# Shaping a nanobody against a bacterial N-acetyltransferase

On one side of this N-acetyltransferase family protein from Bacteroidota, two helices lie beside a few strand residues and their connecting loops. That surface, a mix of charged, polar and oily side chains, was the one covered by the nanobody modelled here.

Target sequence: MKIRAATEKDLEAINNIYNQVIPYEMSTADMVPFTMEERLQWYKAYDRSSYPVFVADTGDEMAGYFSFSPYRPRRMAMRYTAEISYFIDENYRGRGTGSALMEHAINKAPEYKFKTLIAILLAHNEASIRLLEKFGFREWGRMPGVADFNGKERDHLYYGIRLRMG

Starting nanobody: QVQLQESGGGLVQAGGSLRLSCKASGIILSYLINTWYRQAPGKERELVALILTSGLTVTVDSVKGRFTISRDNVQNTVYLEMNNLKPEDTAVYYCNALNVRTDPDYWGQGTQVTVSS

Backbone model:
Amino acid sequence: MKIRAATEKDLEAINNIYNQVIPYEMSTADMVPFTMEERLQWYKAYDRSSYPVFVADTGDEMAGYFSFSPYRPRRMAMRYTAEISYFIDENYRGRGTGSALMEHAINKAPEYKFKTLIAILLAHNEASIRLLEKFGFREWGRMPGVADFNGKERDHLYYGIRLRMG
Amino acid sequence: QVQLQESGGGLVQAGGSLRLSCKASGIILSYLINTWYRQAPGKERELVALILTSGLTVTVDSVKGRFTISRDNVQNTVYLEMNNLKPEDTAVYYCNALNVRTDPDYWGQGTQVTVSS
Repeated sequence: MKIRAATEKDLEAINNIYNQVIPYEMSTADMVPFTMEERLQWYKAYDRSSYPVFVADTGDEMAGYFSFSPYRPRRMAMRYTAEISYFIDENYRGRGTGSALMEHAINKAPEYKFKTLIAILLAHNEASIRLLEKFGFREWGRMPGVADFNGKERDHLYYGIRLRMG
Repeated sequence: QVQLQESGGGLVQAGGSLRLSCKASGIILSYLINTWYRQAPGKERELVALILTSGLTVTVDSVKGRFTISRDNVQNTVYLEMNNLKPEDTAVYYCNALNVRTDPDYWGQGTQVTVSS
């Protein structure tokens, strides 16, 4: 398994992985699958030389992906803070893929000048919380009831980490 | 056979300093994520600091500015320098080495740090 930067040729596999998690109401607040047109727009929303997407490539299929995005686009004071997102193919969960993507992305973050990483996630996503805490992320905030899954209100958590070169 | 051997723990008065060491044999620490954890009596084990293969470090807020993780790749040893120690730092400190692509991570036996008031 090789971790590498994504290209546009990877977007179908990225979209398939993302759309797998929507029915579970656990890993995303999106409720409707993304089309390939929407996925391309997502990919082009930010300069990927500055906000990379990394993929876990097994040679035969994609096991997962990890993306950086601006925490607050066009807010100059916040330019060194990135939001992170990551998703693992259902057939590769529990096999260290999430840890490998996270390790690679955090190792690369200084090259993109990121000093602070923020993950925003649903509070009941215990697997994602455990992964974040393994890498030193801590809960910095909780937004009560901001997601509504047809009457089921869910909290958002803000998990954060400050990076330093030793 | 893989071994992680912690040393440097002990009894120290508040405001004092200790340096913990974790020497590895049978593995190369610079290829792995190296983490110090601690566990106080009756508490869950918690991450204190980690160092990645790149040398990038992460330190939790409760010890930021007081604790520093480092690695000597020639000696195959990870350190935790602990300054301005407080009674709440009292715990068993564990060295951990993790390869994210292989079987379970490796743990040391732990070393006791006791900070008296």

Every structure was predicted, and every statement about binding came from assessing those predicted interfaces, with nothing measured. Residues are numbered sequentially along each chain, without an antibody numbering scheme. Each round changed the best design so far, called the baseline, within the nanobody's three binding loops: CDR1, CDR2 and CDR3.

## The nanobody's three loops

Round 1 made Ile33Thr/Leu52Asp/Thr53Glu, and predicted binding was reduced. The changes put a polar group in CDR1 and two negative charges in CDR2. Neither the starting design nor this variant could be placed reliably on the target, so contacts could not explain the loss.

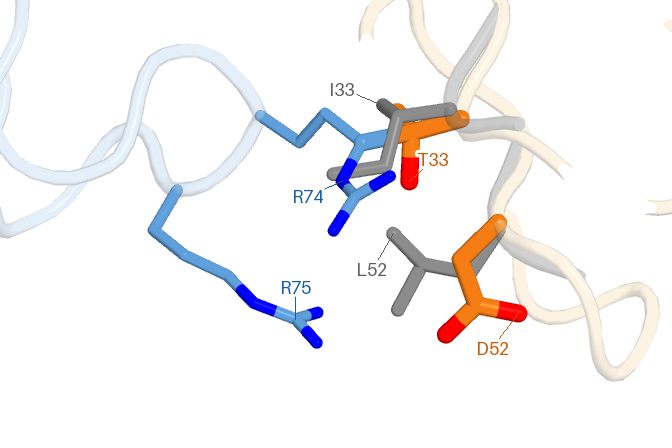
Ile33Thr and Leu52Asp near target Arg74 and Arg75, with the old binder overlaid on the new pose (old side chains gray, new ones orange, target residues blue). Throughout, dashed lines are the polar contacts of just the one model drawn; the description keeps to bonds found in a majority of the models.

Round 2 tried Leu50Phe in CDR2, and computed binding went down. An aromatic ring added hydrophobic bulk, but the nanobody's position remained uncertain.

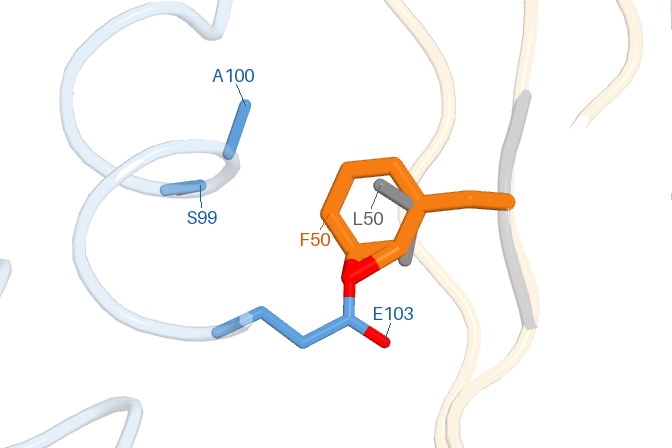
Leu50Phe, overlaid in the new pose, with target Ser99, Ala100 and Glu103.

With Ser54Asn/Leu56Ser/Val100Thr in round 3, predicted affinity fell. Hydrophobic side chains at 56 in CDR2 and 100 in CDR3 became polar. That may have removed useful packing surface, though there was no dependable pose to check.

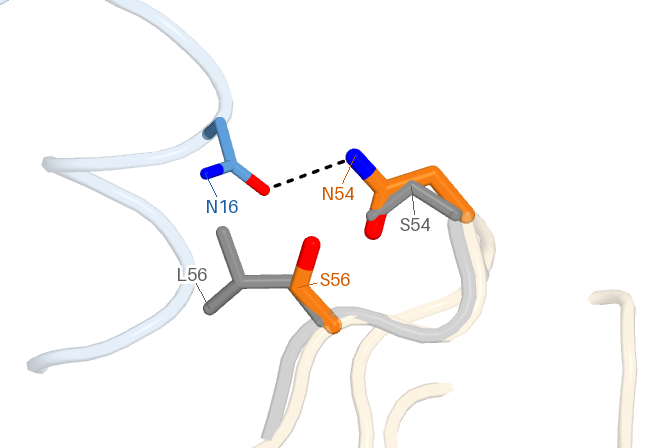
Leu56Ser and Ser54Asn, overlaid in the new pose, with target Asn16.

Round 4, Thr53Ile/Leu56Ala/Leu98Tyr, was expected to give a weaker binder. It made one CDR2 position oilier, trimmed another and added a ring to CDR3, without producing a clear binding mode.

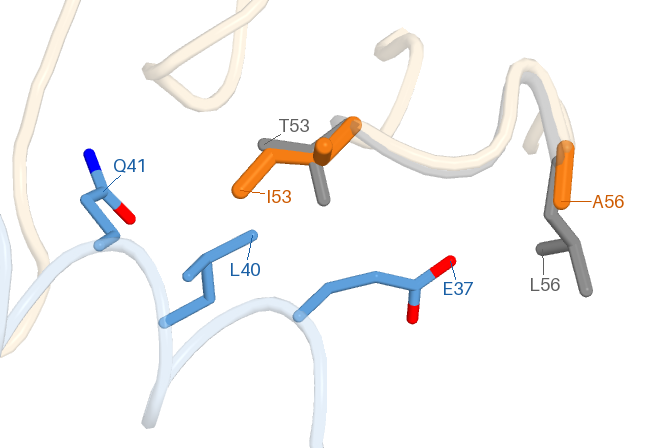
Leu56Ala and Thr53Ile, overlaid in the new pose, with target Glu37, Leu40 and Gln41.

Round 5 combined Leu50Val/Thr57Ser/Val100Gly and reduced predicted binding. All three side chains shrank, and glycine may have loosened CDR3, but the complex was too uncertain to reveal a cause.

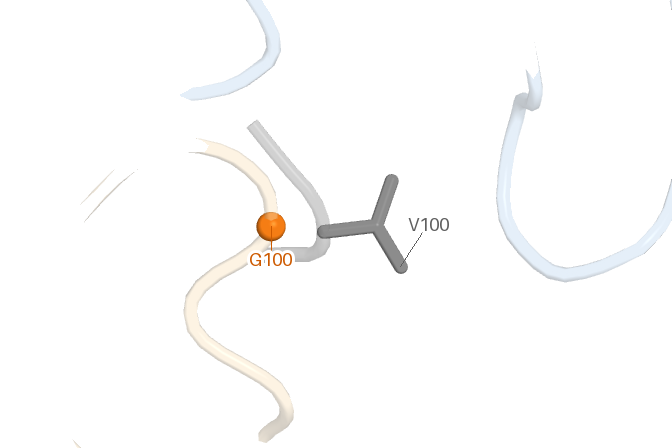
Val100Gly, overlaid in the new pose, with no target residue close enough to draw.

In round 6, Ile33Glu alone lowered computed binding. No trustworthy contacts were available, although one reading is that this CDR1 position suited a hydrocarbon better than a charge, which is costly to bury.

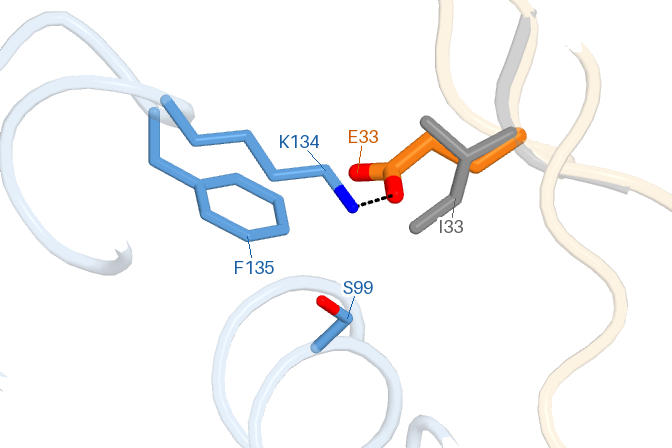
Ile33Glu, overlaid in the new pose, with target Ser99, Lys134 and Phe135.

Round 7 introduced Leu56Tyr, and predicted affinity dropped. Leucine was thus preferred over a larger, flatter side chain at this CDR2 position, though the unsettled pose could not show why.

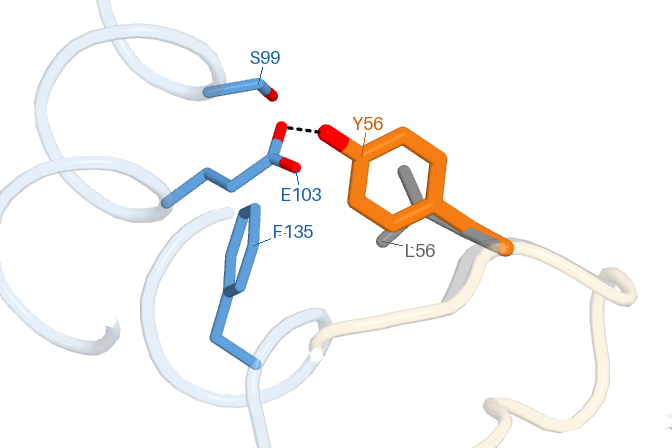
Leu56Tyr, overlaid in the new pose, with target Ser99, Glu103 and Phe135.

Ile33Trp/Thr57Lys/Arg101Trp, in round 8, was expected to reduce affinity. Large rings in CDR1 and CDR3, together with a positive charge in CDR2, did not give the nanobody a definite site.

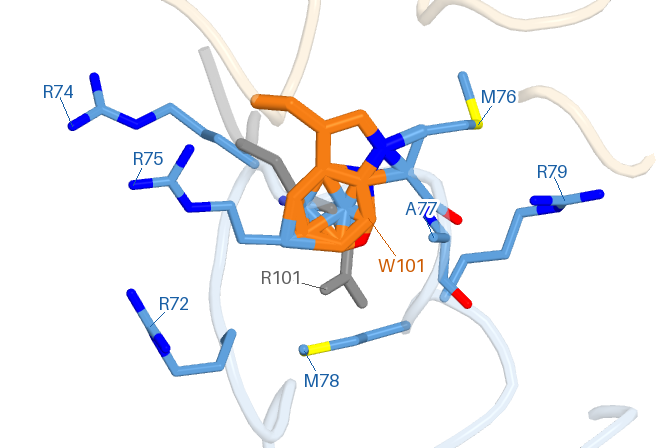
Arg101Trp, overlaid in the new pose, with target residues including Arg72, Arg75, Met76 and Arg79.

Round 9 made Leu50Arg/Leu56Tyr/Arg101Ser, and computed binding declined. Leu56Tyr had been unfavorable alone and may have contributed, but again there was no reliable interface to inspect. The starting sequence remained the baseline.

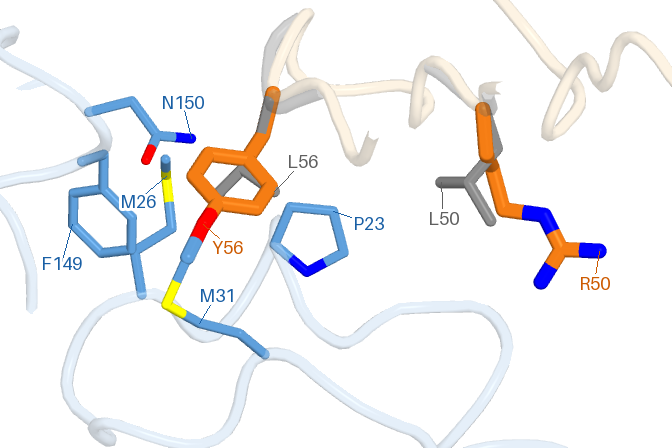
Leu56Tyr and Leu50Arg, overlaid in the new pose, with target Pro23, Met26, Met31, Phe149 and Asn150.

## Around the target's Phe135

Round 10 tried Ile33Leu, and predicted binding improved. The nanobody now took a well-defined position, with Leu33 of CDR1 resting against target Phe135. Leucine has the same atoms as isoleucine but branches one carbon farther from the backbone, so the gain probably came from shape, either in the fit against the ring or in how the loop sat. This design became the baseline.

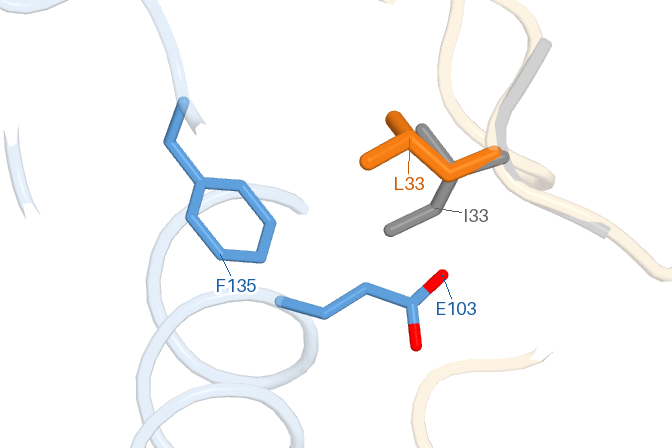
Ile33Leu with target Glu103 and Phe135.

## CDR2 and the target's C-terminal end

In round 11, Gly55Leu/Leu56Phe/Val100Gly sharply reduced predicted binding. In the baseline, the nanobody's Gly55 grazed target Gly166, while its Leu56 nestled among target Ile106, Pro110, Leu163 and Met165. In CDR3, Val100 lay against the target helix at Ser99, Ala100 and Glu103. The variant lost its defined pose. Crowding in CDR2 and lost packing in CDR3 were both plausible causes, and this round could not separate them.

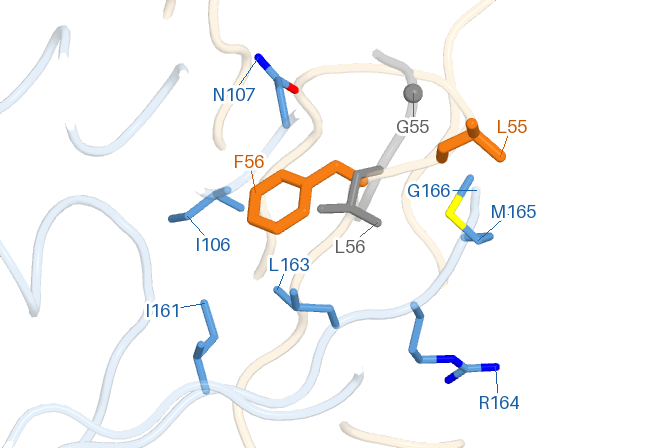
Leu56Phe and Gly55Leu, overlaid in the earlier pose, with target residues including Ile106, Leu163, Met165 and Gly166.

Round 12 made Asn34Thr/Leu56Phe/Arg101Asn, and predicted affinity fell steeply. Asn34 in CDR1 had no consistent target partner, whereas Arg101 in CDR3 had hydrogen-bonded to the backbone of target Met1. Once more the nanobody could no longer be placed with confidence. Leu56Phe was common to both large losses, suggesting that a rigid ring fitted that hydrophobic patch poorly, but it was never tested alone. Neither variant was kept.

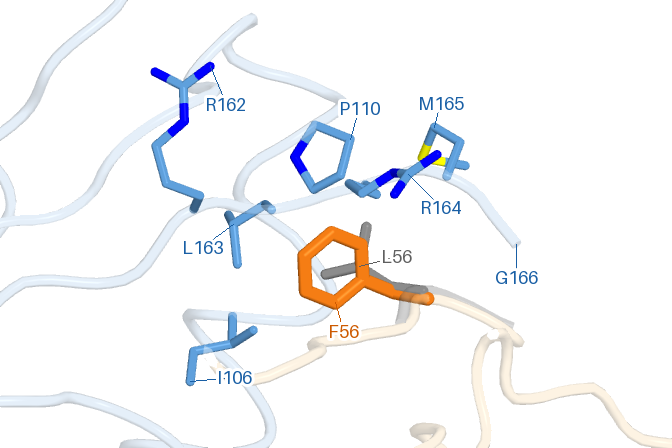
Leu56Phe, overlaid in the earlier pose, with target residues including Ile106, Pro110, Leu163 and Met165.

## The target helix carrying Glu103

With Leu33Val/Thr53Arg/Arg101Asn in round 13, computed binding went up. Thr53 in CDR2 had hydrogen-bonded to target Asn107. Arg53 instead engaged target Glu103 through a salt bridge, a backbone hydrogen bond and packing. Arginine suits an exposed glutamate because its long stem can lie against the acid's side chain while its tip pairs with the charge.

The nanobody's residue 33, now valine, also moved from target Phe135 to Glu103. Its Asn101 gave up the bond to Met1 and only brushed target Arg95, Gly96 and Ala100. Elsewhere, nanobody Leu52 and Leu98 gained contact with Phe135, Leu56 traded target Ile106 and Met165 for Asn107, and Ser54 stopped packing against Asn107. The salt bridge was an attractive explanation, but the gain belonged to the three changes together, and all were carried forward.

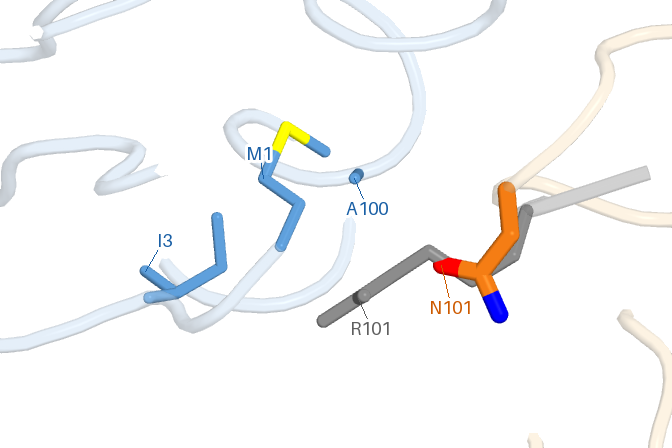
Arg101Asn with target Met1, Ile3 and Ala100.

## Across the two helices and the adjoining strand

Round 14 introduced Leu50Tyr/Val58Ile/Pro104Glu, and predicted affinity rose greatly. In CDR2, Tyr50 kept leucine's contact with target Phe135 and added a hydrogen bond to that residue's backbone. Val58 had touched target Ile161, while the larger Ile58 reached Ile106 and Leu163, a good chemical match for its hydrocarbon side chain. Position 104 in CDR3 had no lasting target contact as either proline or glutamate. The nanobody's Leu52 and Leu98 both came away from Phe135. This variant became the baseline, although the round alone could not show which change mattered most.

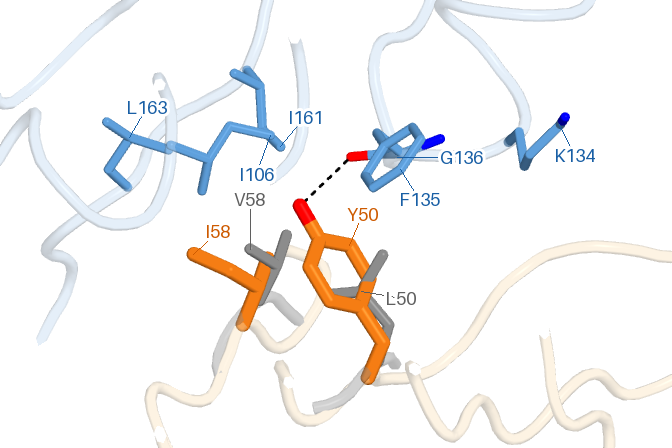
Leu50Tyr and Val58Ile with target Ile106, Lys134, Phe135, Gly136, Ile161 and Leu163.

Round 15, Arg53Tyr/Leu98Thr/Val100Met, was expected to yield a much weaker binder. It removed the charge paired with target Glu103, shortened the CDR3 leucine that leaned on target Lys134, and lengthened the valine seated against target Ser99, Ala100 and Glu103. No dependable pose survived. Any of these disturbances could have contributed, and the baseline stayed as it was.

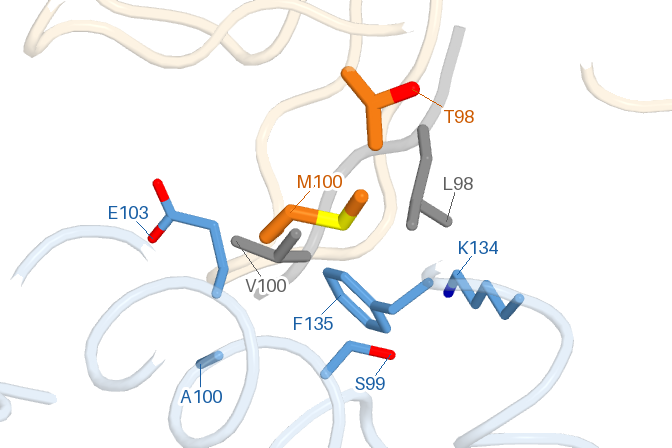
Val100Met and Leu98Thr with target Ser99, Ala100, Glu103, Lys134 and Phe135.

Round 16 tested Arg53Ser alone, and predicted binding was reduced. The short, neutral serine scarcely reached target Glu103, losing the salt bridge, backbone hydrogen bond and packing that arginine had supplied. The nanobody's Val33 also lost its contact with that glutamate. This isolated a contribution from Arg53, most likely through its charge and reach, and arginine was retained.

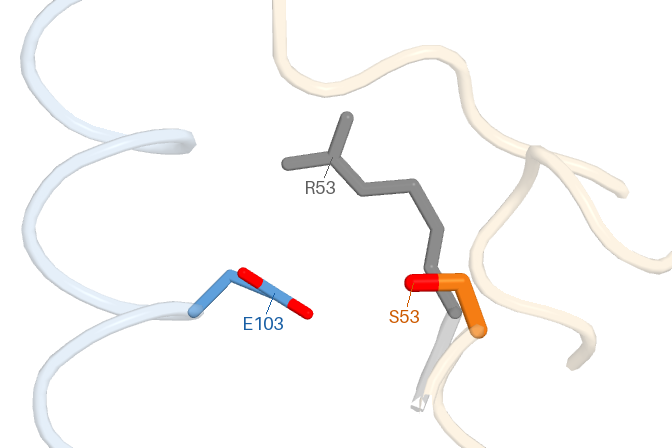
Arg53Ser with target Glu103.

Round 17 made the reversal Tyr50Leu, and predicted binding was essentially unchanged. Leucine still lay against target Phe135 but could not form the hydrogen bond. New contacts may have compensated: nanobody Leu52 returned to Phe135, Ile58 picked up target Ile161, and Asp103 hydrogen-bonded to the backbone of target Gly96. The baseline kept Tyr50.

The reversal also clarified round 14. Its most conspicuous new contact, the tyrosine hydrogen bond, was dispensable, so the large gain probably came from Val58Ile, Pro104Glu or both. The contacts pointed toward Ile58, but replacing a proline could have helped indirectly by reshaping CDR3.

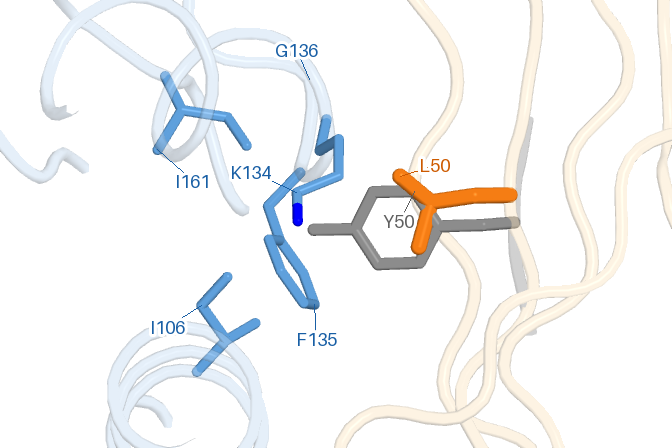
Tyr50Leu with target Ile106, Lys134, Phe135, Gly136 and Ile161.

## The whole interface

The best design was the one from round 14, which differed from the start by Ile33Val/Leu50Tyr/Thr53Arg/Val58Ile/Arg101Asn/Pro104Glu. It had a confidently modelled interface and was expected to be a far stronger binder than the starting nanobody.

Final nanobody: QVQLQESGGGLVQAGGSLRLSCKASGIILSYLVNTWYRQAPGKERELVAYILRSGLTITVDSVKGRFTISRDNVQNTVYLEMNNLKPEDTAVYYCNALNVNTDEDYWGQGTQVTVSS

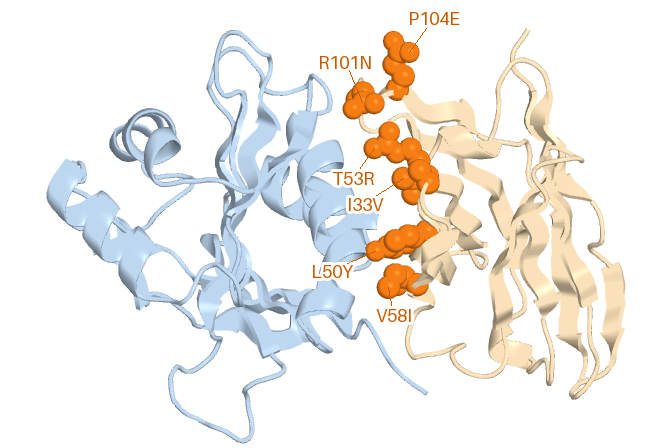
The whole final complex, with the target pale blue, the binder pale orange and side chains that differ from the start as orange spheres.

The predictions favored a binder that gathered several side chains around target Glu103. The clearest preference was for a long, positive arginine at nanobody position 53, accompanied by compact hydrophobic residues at 33 and 100. Along the same helix, nanobody Leu52 covered target Glu103, Ile106 and Asn107, Ser54 hydrogen-bonded to Asn107, and Leu56 met Asn107 and Pro110. Isoleucine at 58 extended this hydrophobic cover to target Leu163, while position 50 accepted either leucine or tyrosine against target Phe135.

Charge pairs that were never varied completed the modelled interface. The nanobody's Asp103 formed a salt bridge with target Lys134 and a hydrogen bond with Ser99, while its Leu98 rested on the same lysine. From the framework, Glu46 paired with target Arg138, and Leu47 sat against target Gly136.

On the evidence of single changes, the predictions argued against serine at 53 and, in the starting sequence, against glutamate at 33, phenylalanine at 50 and tyrosine at 56. Every variant that replaced Leu56 or Val100 also had lower computed binding, whether the replacement was larger, smaller or more polar, although nearly all carried other changes too. For this surface, the predictions favored keeping those two aliphatic side chains as they were and giving the target's Glu103 a positive partner long enough to reach it.